# Pairing a minibinder with a PrcB C-terminal domain

A site that mixes arginines, hydrophobic side chains and exposed backbone poses several chemical problems at once. Charges need suitable neighbours, nonpolar surfaces need cover, and backbone groups need hydrogen-bond partners at the proper angle. Here the site belonged to a bacterial PrcB C-terminal domain-containing protein, and the binder was an 86-residue minibinder. All structures and outcomes were predicted by a model, and none was checked by experiment.

Target sequence: MKWGLWLAGGLLLLILAGCRDIRVRTYAQGFSFVPATGPQITVIRSAGEMERLGIDLRGIDYRHVFAVVLLMGPHDVEGFHQVIVSIKANDTRVRVVAFEQPSDKPGVDRPNRSYTVWVIPNLVYRPGAQVQAVTPDGAPFASTTLP

Starting binder: SDFLDSVDKDEVLAKIAEVAKRLAKRQGVEATDSDIQIVAAEGNRLEIEAGDATLEVFIEDDYIEIRSSDGDVYRITKDGDVIEVN

The predicted pose of the binder on its target:
Amino acid sequence: MKWGLWLAGGLLLLILAGCRDIRVRTYAQGFSFVPATGPQITVIRSAGEMERLGIDLRGIDYRHVFAVVLLMGPHDVEGFHQVIVSIKANDTRVRVVAFEQPSDKPGVDRPNRSYTVWVIPNLVYRPGAQVQAVTPDGAPFASTTLP
Amino acid sequence: SDFLDSVDKDEVLAKIAEVAKRLAKRQGVEATDSDIQIVAAEGNRLEIEAGDATLEVFIEDDYIEIRSSDGDVYRITKDGDVIEVN
Repeated sequence: MKWGLWLAGGLLLLILAGCRDIRVRTYAQGFSFVPATGPQITVIRSAGEMERLGIDLRGIDYRHVFAVVLLMGPHDVEGFHQVIVSIKANDTRVRVVAFEQPSDKPGVDRPNRSYTVWVIPNLVYRPGAQVQAVTPDGAPFASTTLP
Repeated sequence: SDFLDSVDKDEVLAKIAEVAKRLAKRQGVEATDSDIQIVAAEGNRLEIEAGDATLEVFIEDDYIEIRSSDGDVYRITKDGDVIEVN
């Protein structure tokens, strides 16, 4: 069976599925030491883009996936970690509810931002979708648009 | 380039839904198009519910693989052909 005009029922399914939130599992967390002035949420579609954020991740095949990265801070001391309350993704938006907590242990004096990475198949990607990070109180603190 | 760049994503998702209904029926689950939902994503993997059935979809370089919980495996090729792997 070829890729053809067999779409009517499937198109309705995709609209409904695209409007419903998809659970997205955390791929990685860590710290970036690239100088920055504030928090950031961004879409990464190549290893070079990830590396420029100061995030050393291997094995992501960007031919089939993209990444969403939330960076928080900066802080003068290592050890602030992200608490992800929720992430909801569909074809119109990715919305992250998050905050940071300091570590109970003394940290190294090194300017940094915390990060979380999510990896999502391109198949569910729609250009123009909104990507937003908010505090648990609902206050937005970082945003971008899927390109 | 990625064959998904050369094919309408809506057509790919509709084909995945058709295969998902076929696999659910093999498990005794009757599912309509509105019962097919993407519920999770992790890397190149999607989790799909088809009524009460759960299926995994893996997006690979040359094919899309769809697996049932019972171990049935189908692949959708670059040409749009559906083959049973098992």

Initially, the binder's first strand hydrogen-bonded to the backbone of target Arg23, while its first two helices touched target His64, Leu123 and the hydrophobic N-terminal stretch. Each trial edited the running best, beginning with this design.

## Trial 1: Val7→Ile/Leu46→Arg

Val7→Ile/Leu46→Arg made binding far less likely, by the model, and left no reliable pose. Binder loop residue Val7 had rested against target Trp3, and Leu46, in the second strand, against target Pro121 and Val124. Burying a charge against those two nonpolar residues would probably be costly, although the effects of the edits could not be separated.

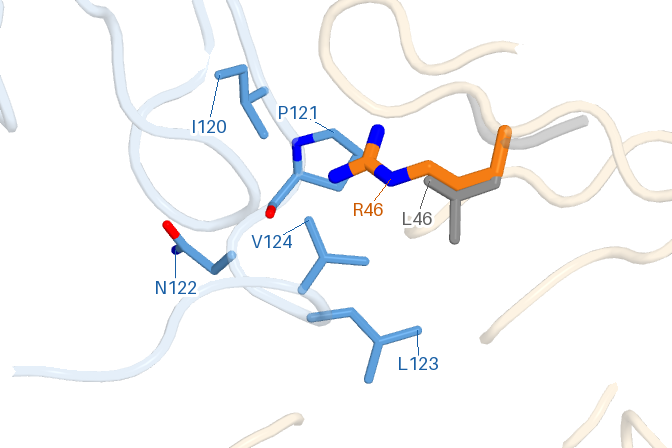
Leu46→Arg laid onto the earlier pose near target Pro121 and Val124, with the old side chain gray, the new one orange and target residues blue. These views use one predicted model apiece and draw its polar contacts as dashes; the text counts only contacts that most of the models share.

## Trial 2: Asp10→Ala/Arg45→Gln

With Asp10→Ala/Arg45→Gln, the predicted chance of binding stayed about the same. Alanine in the second helix gave up a salt bridge to target Arg126 and contact with target Leu11. Glutamine in the second strand removed a positive charge near target Arg25. The loss and the relief may have cancelled, and neither edit was kept.

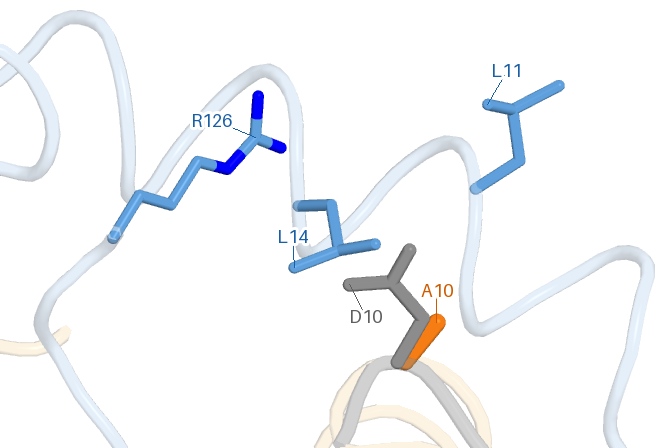
Asp10→Ala with target Leu11, Leu14 and Arg126.

## Trial 3: Ser6→Ala

The model judged Ser6→Ala more likely to bind, and it became the running best. Neither side chain at this first-helix position touched the target consistently, although binder Leu13 moved from target Leu14 to Leu16. The contacts did not explain the gain; alanine's greater preference for helices may have contributed.

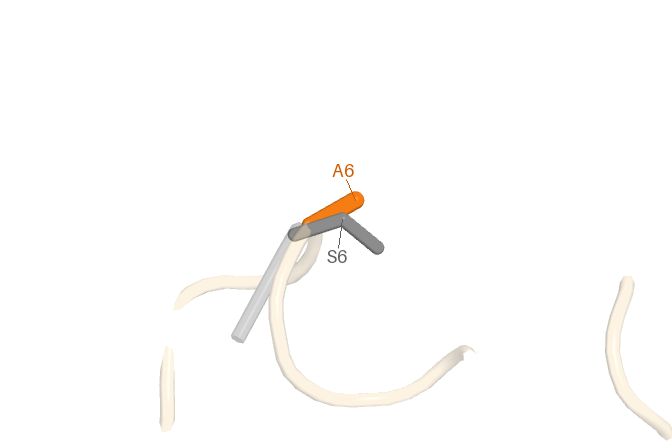
Ser6→Ala, with no target residue close enough to be drawn.

## Trial 4: Val7→Ile/Ala40→Pro

Val7→Ile/Ala40→Pro was far less likely to bind, by the model, which found no convincing placement. Binder Ala40 had leaned on target Arg23 from the first strand. Proline lacks a backbone NH and fits poorly within strands, so it may have disrupted the pairing. However, Val7→Ile was shared with trial 1 and could have contributed to both results.

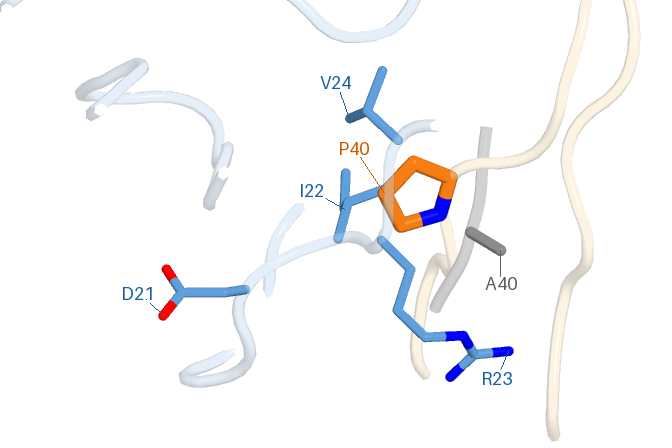
Ala40→Pro laid onto the earlier pose beside target Ile22, Arg23 and Val24.

## Trial 5: Ala41→Ile

Ala41→Ile sharply lowered the modelled likelihood of binding. Binder Ala41, also in the first strand, had made a backbone hydrogen bond with target Arg23, whereas the variant had no dependable pose. Isoleucine normally suits strands, so perhaps this particular arrangement of the binder could not accommodate its bulk.

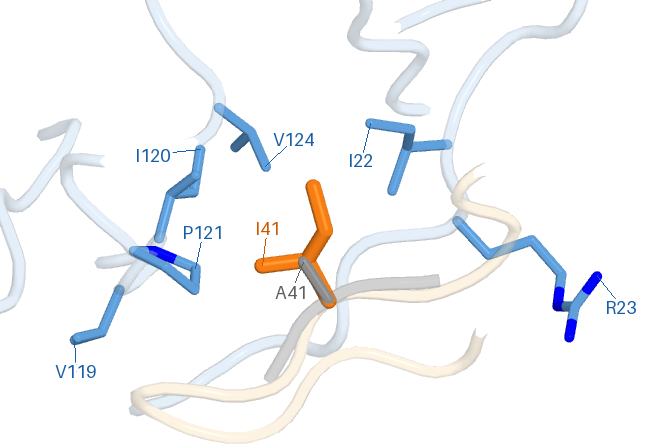
Ala41→Ile laid onto the earlier pose among target Ile22, Ile120 and Val124.

## Trial 6: Asp2→Asn/Gly80→Arg

Binding became less likely in the model with Asp2→Asn/Gly80→Arg. Asp2, in the binder's first helix, had touched and hydrogen-bonded to target His64, and Gly80, in its last strand, had grazed target Lys2 and Trp3. Neither replacement held a contact. Both made the binder more positive, which may have been unfavourable against a site rich in basic residues.

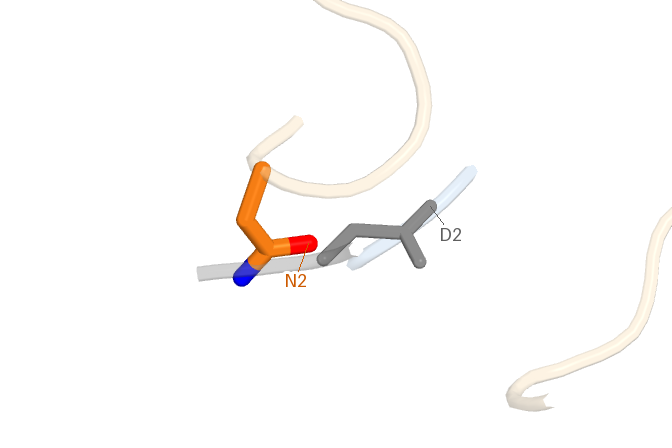
Asp2→Asn, with the old binder laid onto the new pose and no target residue near enough to show.

## Trial 7: Lys78→Met/Asp79→Phe

Lys78→Met/Asp79→Phe also left the design less likely to bind, by the model. These binder loop residues lost their backbone hydrogen bonds to target Trp3 and Lys2, respectively, and the nonpolar replacements found no lasting partners. Elsewhere, the salt bridge from binder Glu47 to target Arg23 disappeared. The loop may have needed its polar residues to hold its position.

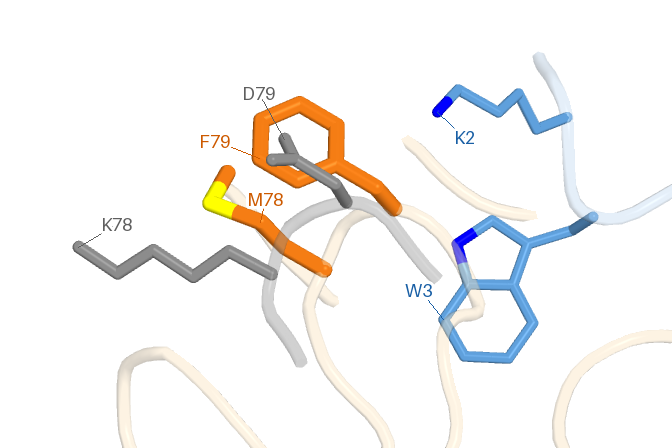
Lys78→Met/Asp79→Phe with target Lys2 and Trp3.

## Trial 8: Asp33→Glu/Val39→Ile

The model saw little difference after Asp33→Glu/Val39→Ile, and the pair was set aside. The longer glutamate reached from a binder loop to target Ile15. In the first strand, isoleucine preserved valine's backbone hydrogen bond with target Arg23, as might be expected from exchanging one β-branched residue for another.

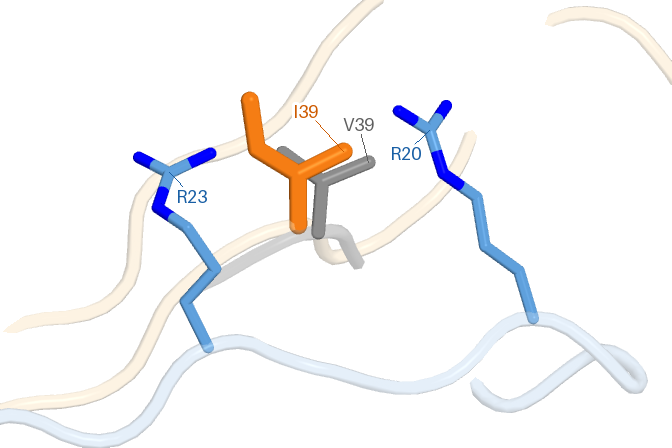
Val39→Ile beside target Arg20 and Arg23.

## Trial 9: Ala41→Gly

Ala41→Gly produced a binder that the model considered less likely to bind. The pose shifted, and the backbone at this position bonded to target Val119 instead of Arg23. Glycine is flexible and offers no side chain for packing, so it probably held the strand in place less well.

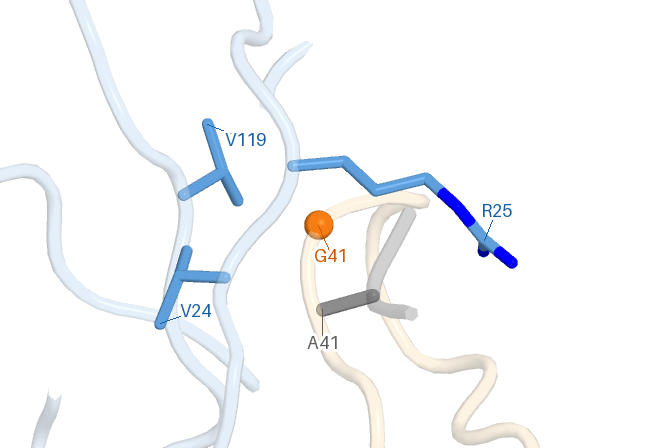
Ala41→Gly near target Val24, Arg25 and Val119, with the old binder laid onto the new pose.

## Trial 10: Glu47→Met

Glu47→Met left the predicted likelihood of binding essentially unchanged and was not kept. The binder's second strand lost its salt bridge to target Arg23, and in the shifted pose binder Leu4 met target Asn122 and Leu123. Either the bridge contributed little or the new contacts made up for it.

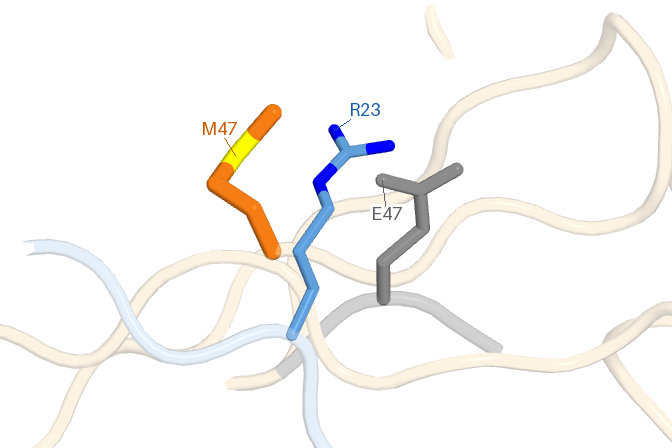
Glu47→Met beside target Arg23.

## Trial 11: Asp79→Gln

By the model, Asp79→Gln was less likely to bind. The binder loop again lost its backbone hydrogen bond with target Lys2, this time with a polar replacement. Together with trial 7, this suggested that aspartate's charge or its influence on loop shape mattered more than polarity alone.

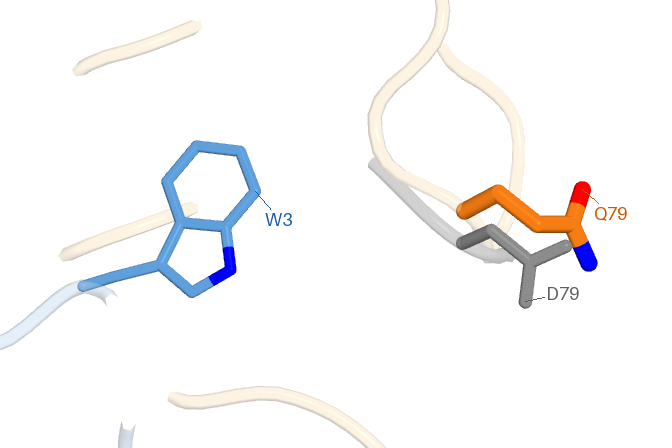
Asp79→Gln near target Trp3.

## Trial 12: Gln37→Leu

The predicted chance of binding fell with Gln37→Leu. In the binder's first strand, glutamine had both lain against target Arg20 and hydrogen-bonded to it. Leucine kept the packing and added target Ala17, but its side chain could not form the bond. The extra nonpolar contact apparently did not repay that loss.

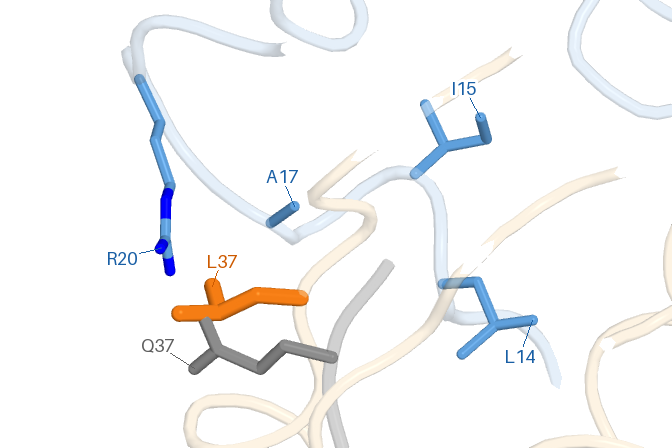
Gln37→Leu with target Ala17 and Arg20.

## Trial 13: Asp10→Lys

Asp10→Lys made the design less likely to bind, according to the model. Binder Asp10 had touched target Leu12 and paired with target Arg126; lysine did neither. Since alanine had been tolerated in the paired edit of trial 2, introducing a positive charge near the arginine may have mattered more than losing the bridge.

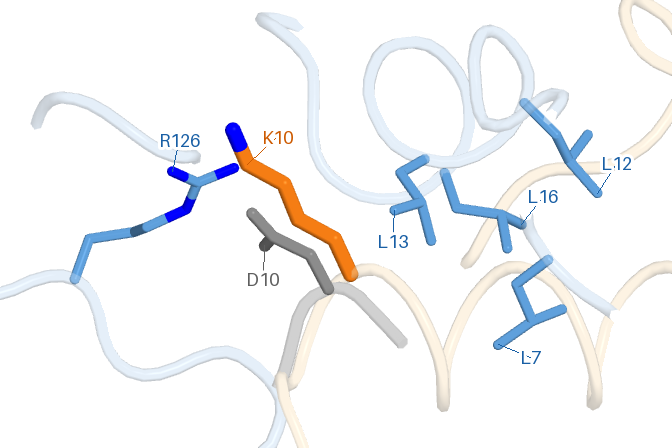
Asp10→Lys with target Leu12 and Arg126.

## Trial 14: Ile59→Thr

With Ile59→Thr, the model found binding more likely, and the edit joined Ser6→Ala in the running best. Isoleucine in the binder's third strand had touched target His64, Pro121 and Leu123, while threonine touched only His64. The pose shifted, bringing binder Leu4 against target Asn122 and Leu123, and binder Leu46 against Leu123. The smaller side chain may have let the surfaces settle together more comfortably.

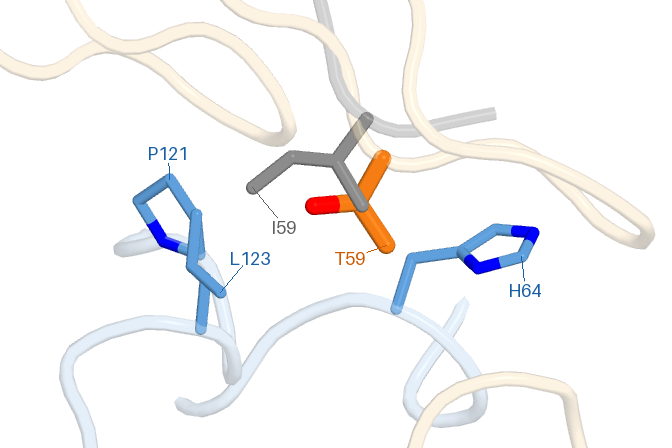
Ile59→Thr with target His64, Pro121 and Leu123.

## Trial 15: Leu4→Gly/Asp61→Asn

Leu4→Gly/Asp61→Asn was much less likely to bind in the model's view, and the pose moved. Glycine removed the first helix's packing against target Asn122 and Leu123 and may have loosened the helix. In a binder loop, asparagine hydrogen-bonded to target Arg63 and His64 and relieved a like-charge approach to the target's own Asp61, but surrendered the salt bridge to Arg63. Either edit could have caused the decline.

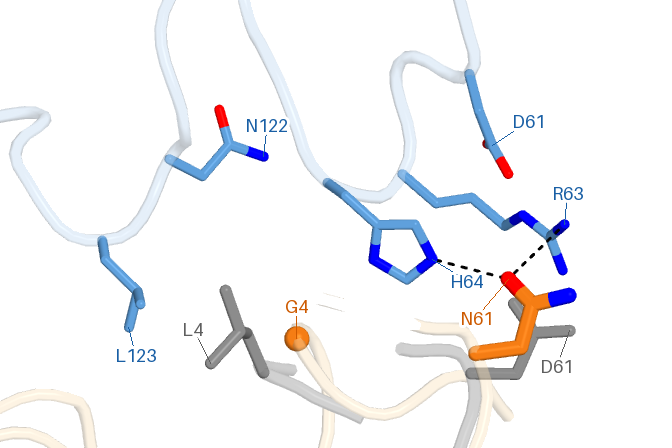
Leu4→Gly/Asp61→Asn with target Asp61, Arg63, His64, Asn122 and Leu123.

## Trial 16: Ser34→Glu/Ala41→Ile

Ser34→Glu/Ala41→Ile raised the modelled likelihood of binding, and both edits were carried forward. Binder loop position 34 made no steady contact before or after. Ile41 retained alanine's backbone bonds, by now to target Arg23 and Arg25, and added packing against target Ile22, Val24 and Ile120.

The same isoleucine had fared very badly in trial 5. The shift that accompanied Thr59 may have made room for it, although a contribution from Glu34 could not be excluded. An edit's effect depended on the sequence around it.

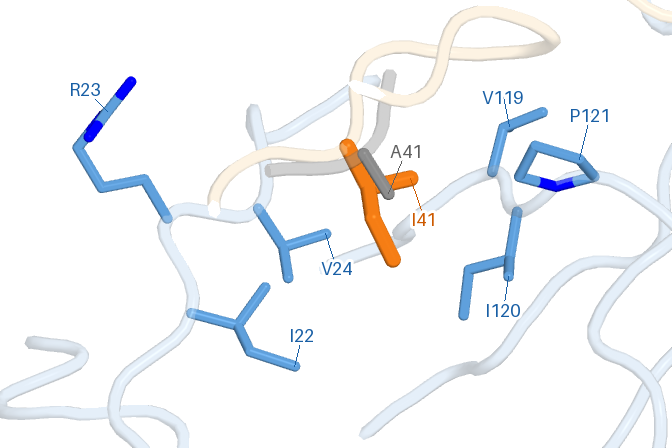
Ala41→Ile among target Ile22, Val24 and Ile120.

## Trial 17: Glu42→His/Asn44→Pro

After Glu42→His/Asn44→Pro, binding was about as likely as before, by the model, and neither edit was retained. Histidine in the first strand still lay against target Arg25, with a hydrogen bond replacing the salt bridge. Proline in the following loop, like asparagine, only brushed target Val65 and Pro121. The pose shifted and binder Gly43 lost its backbone bond to target Val119, at no evident net cost.

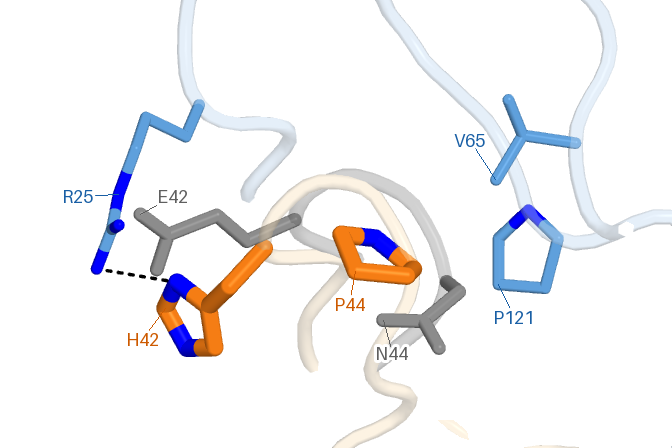
Glu42→His/Asn44→Pro near target Arg25, Val65 and Pro121, with the old binder laid onto the new pose.

## Trial 18: Asp2→Ser/Glu30→Asp

The model rated Asp2→Ser/Glu30→Asp more likely to bind, making it the running best. Binder Asp2 had been resting against target Arg63, which serine only skimmed, and loop position 30 had no steady partner in either form. The contacts offered no explanation, and neither edit could be credited alone.

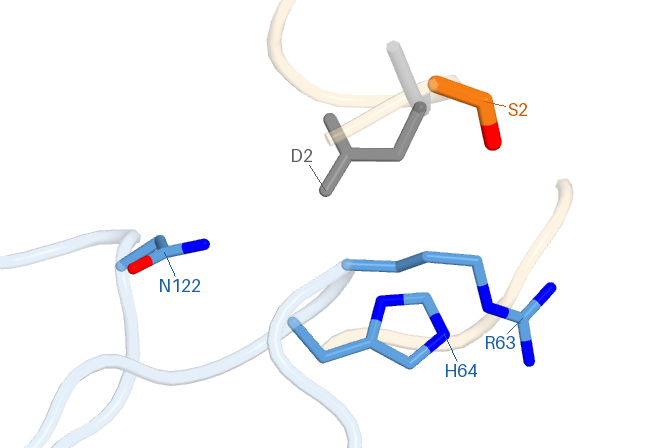
Asp2→Ser near target Arg63, His64 and Asn122.

## Trial 19: Lys9→Leu/Gln37→Asp

Lys9→Leu/Gln37→Asp left the binder far less likely to bind, by the model, and shifted its pose. Lys9 had reached from the second helix to hydrogen-bond with the backbone of target Asn122 and Tyr125 while lying against Leu123. Leucine made only glancing contacts. Binder Asp37 formed a salt bridge with target Arg20 but lost glutamine's packing. Losing the lysine's bonds was a plausible cause, though the aspartate may have shared responsibility.

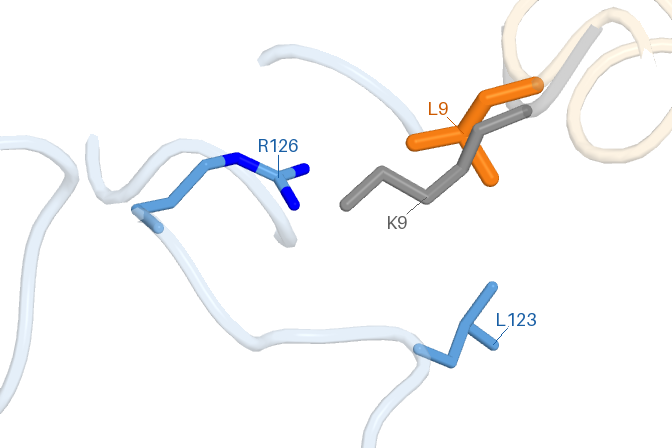
Lys9→Leu near target Leu123 and Arg126, with the old binder laid onto the new pose.

## The overall best design

The best design came from trial 18 and carried Asp2→Ser/Ser6→Ala/Glu30→Asp/Ser34→Glu/Ala41→Ile/Ile59→Thr. The model placed it confidently and judged it far more likely to bind than the starting design.

Final binder: SSFLDAVDKDEVLAKIAEVAKRLAKRQGVDATDEDIQIVAIEGNRLEIEAGDATLEVFTEDDYIEIRSSDGDVYRITKDGDVIEVN

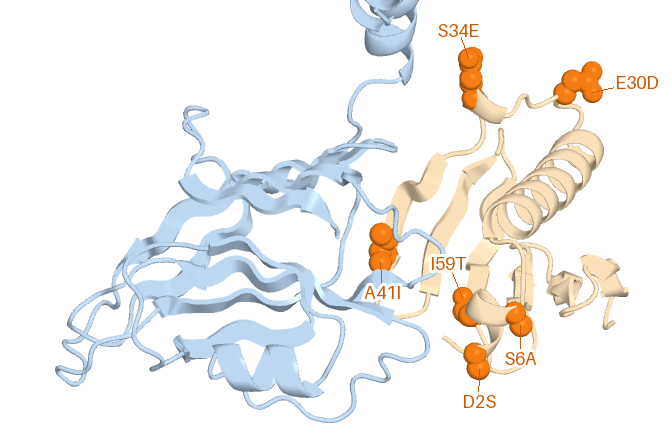
The final complex, with the target pale blue, the binder pale orange and side chains that differ from the start as orange spheres.

## What the predictions favoured

The predictions favoured a binder strand whose backbone, at positions 39 and 41, paired with target Arg23 and Arg25, followed by Gly43 bonding to target Val119. Isoleucine at binder position 41 covered target Ile22, Val24 and Ile120, but succeeded only alongside Glu34 and the smaller Thr59. Binder leucines supplied further nonpolar cover: Leu46 on target Pro121 and Val124, and Leu4 and Leu13 on target Leu123.

Around this core, the favoured design used polar side chains: binder Lys9 for the backbone of target Asn122 and Tyr125, Gln37 for target Arg20, and Asp61 for target Arg63 and His64. Binder Glu42 and Glu47 paired with target Arg25 and Arg23, though both appeared replaceable.

In the binder, the predictions argued against glycine at 41, leucine at 37, lysine at 10 and the tested replacements of Asp79. On the weaker evidence of paired edits, they also discouraged proline within the pairing strand, a charge at 46, isoleucine at 7, and removing Leu4, Lys9 or Asp61.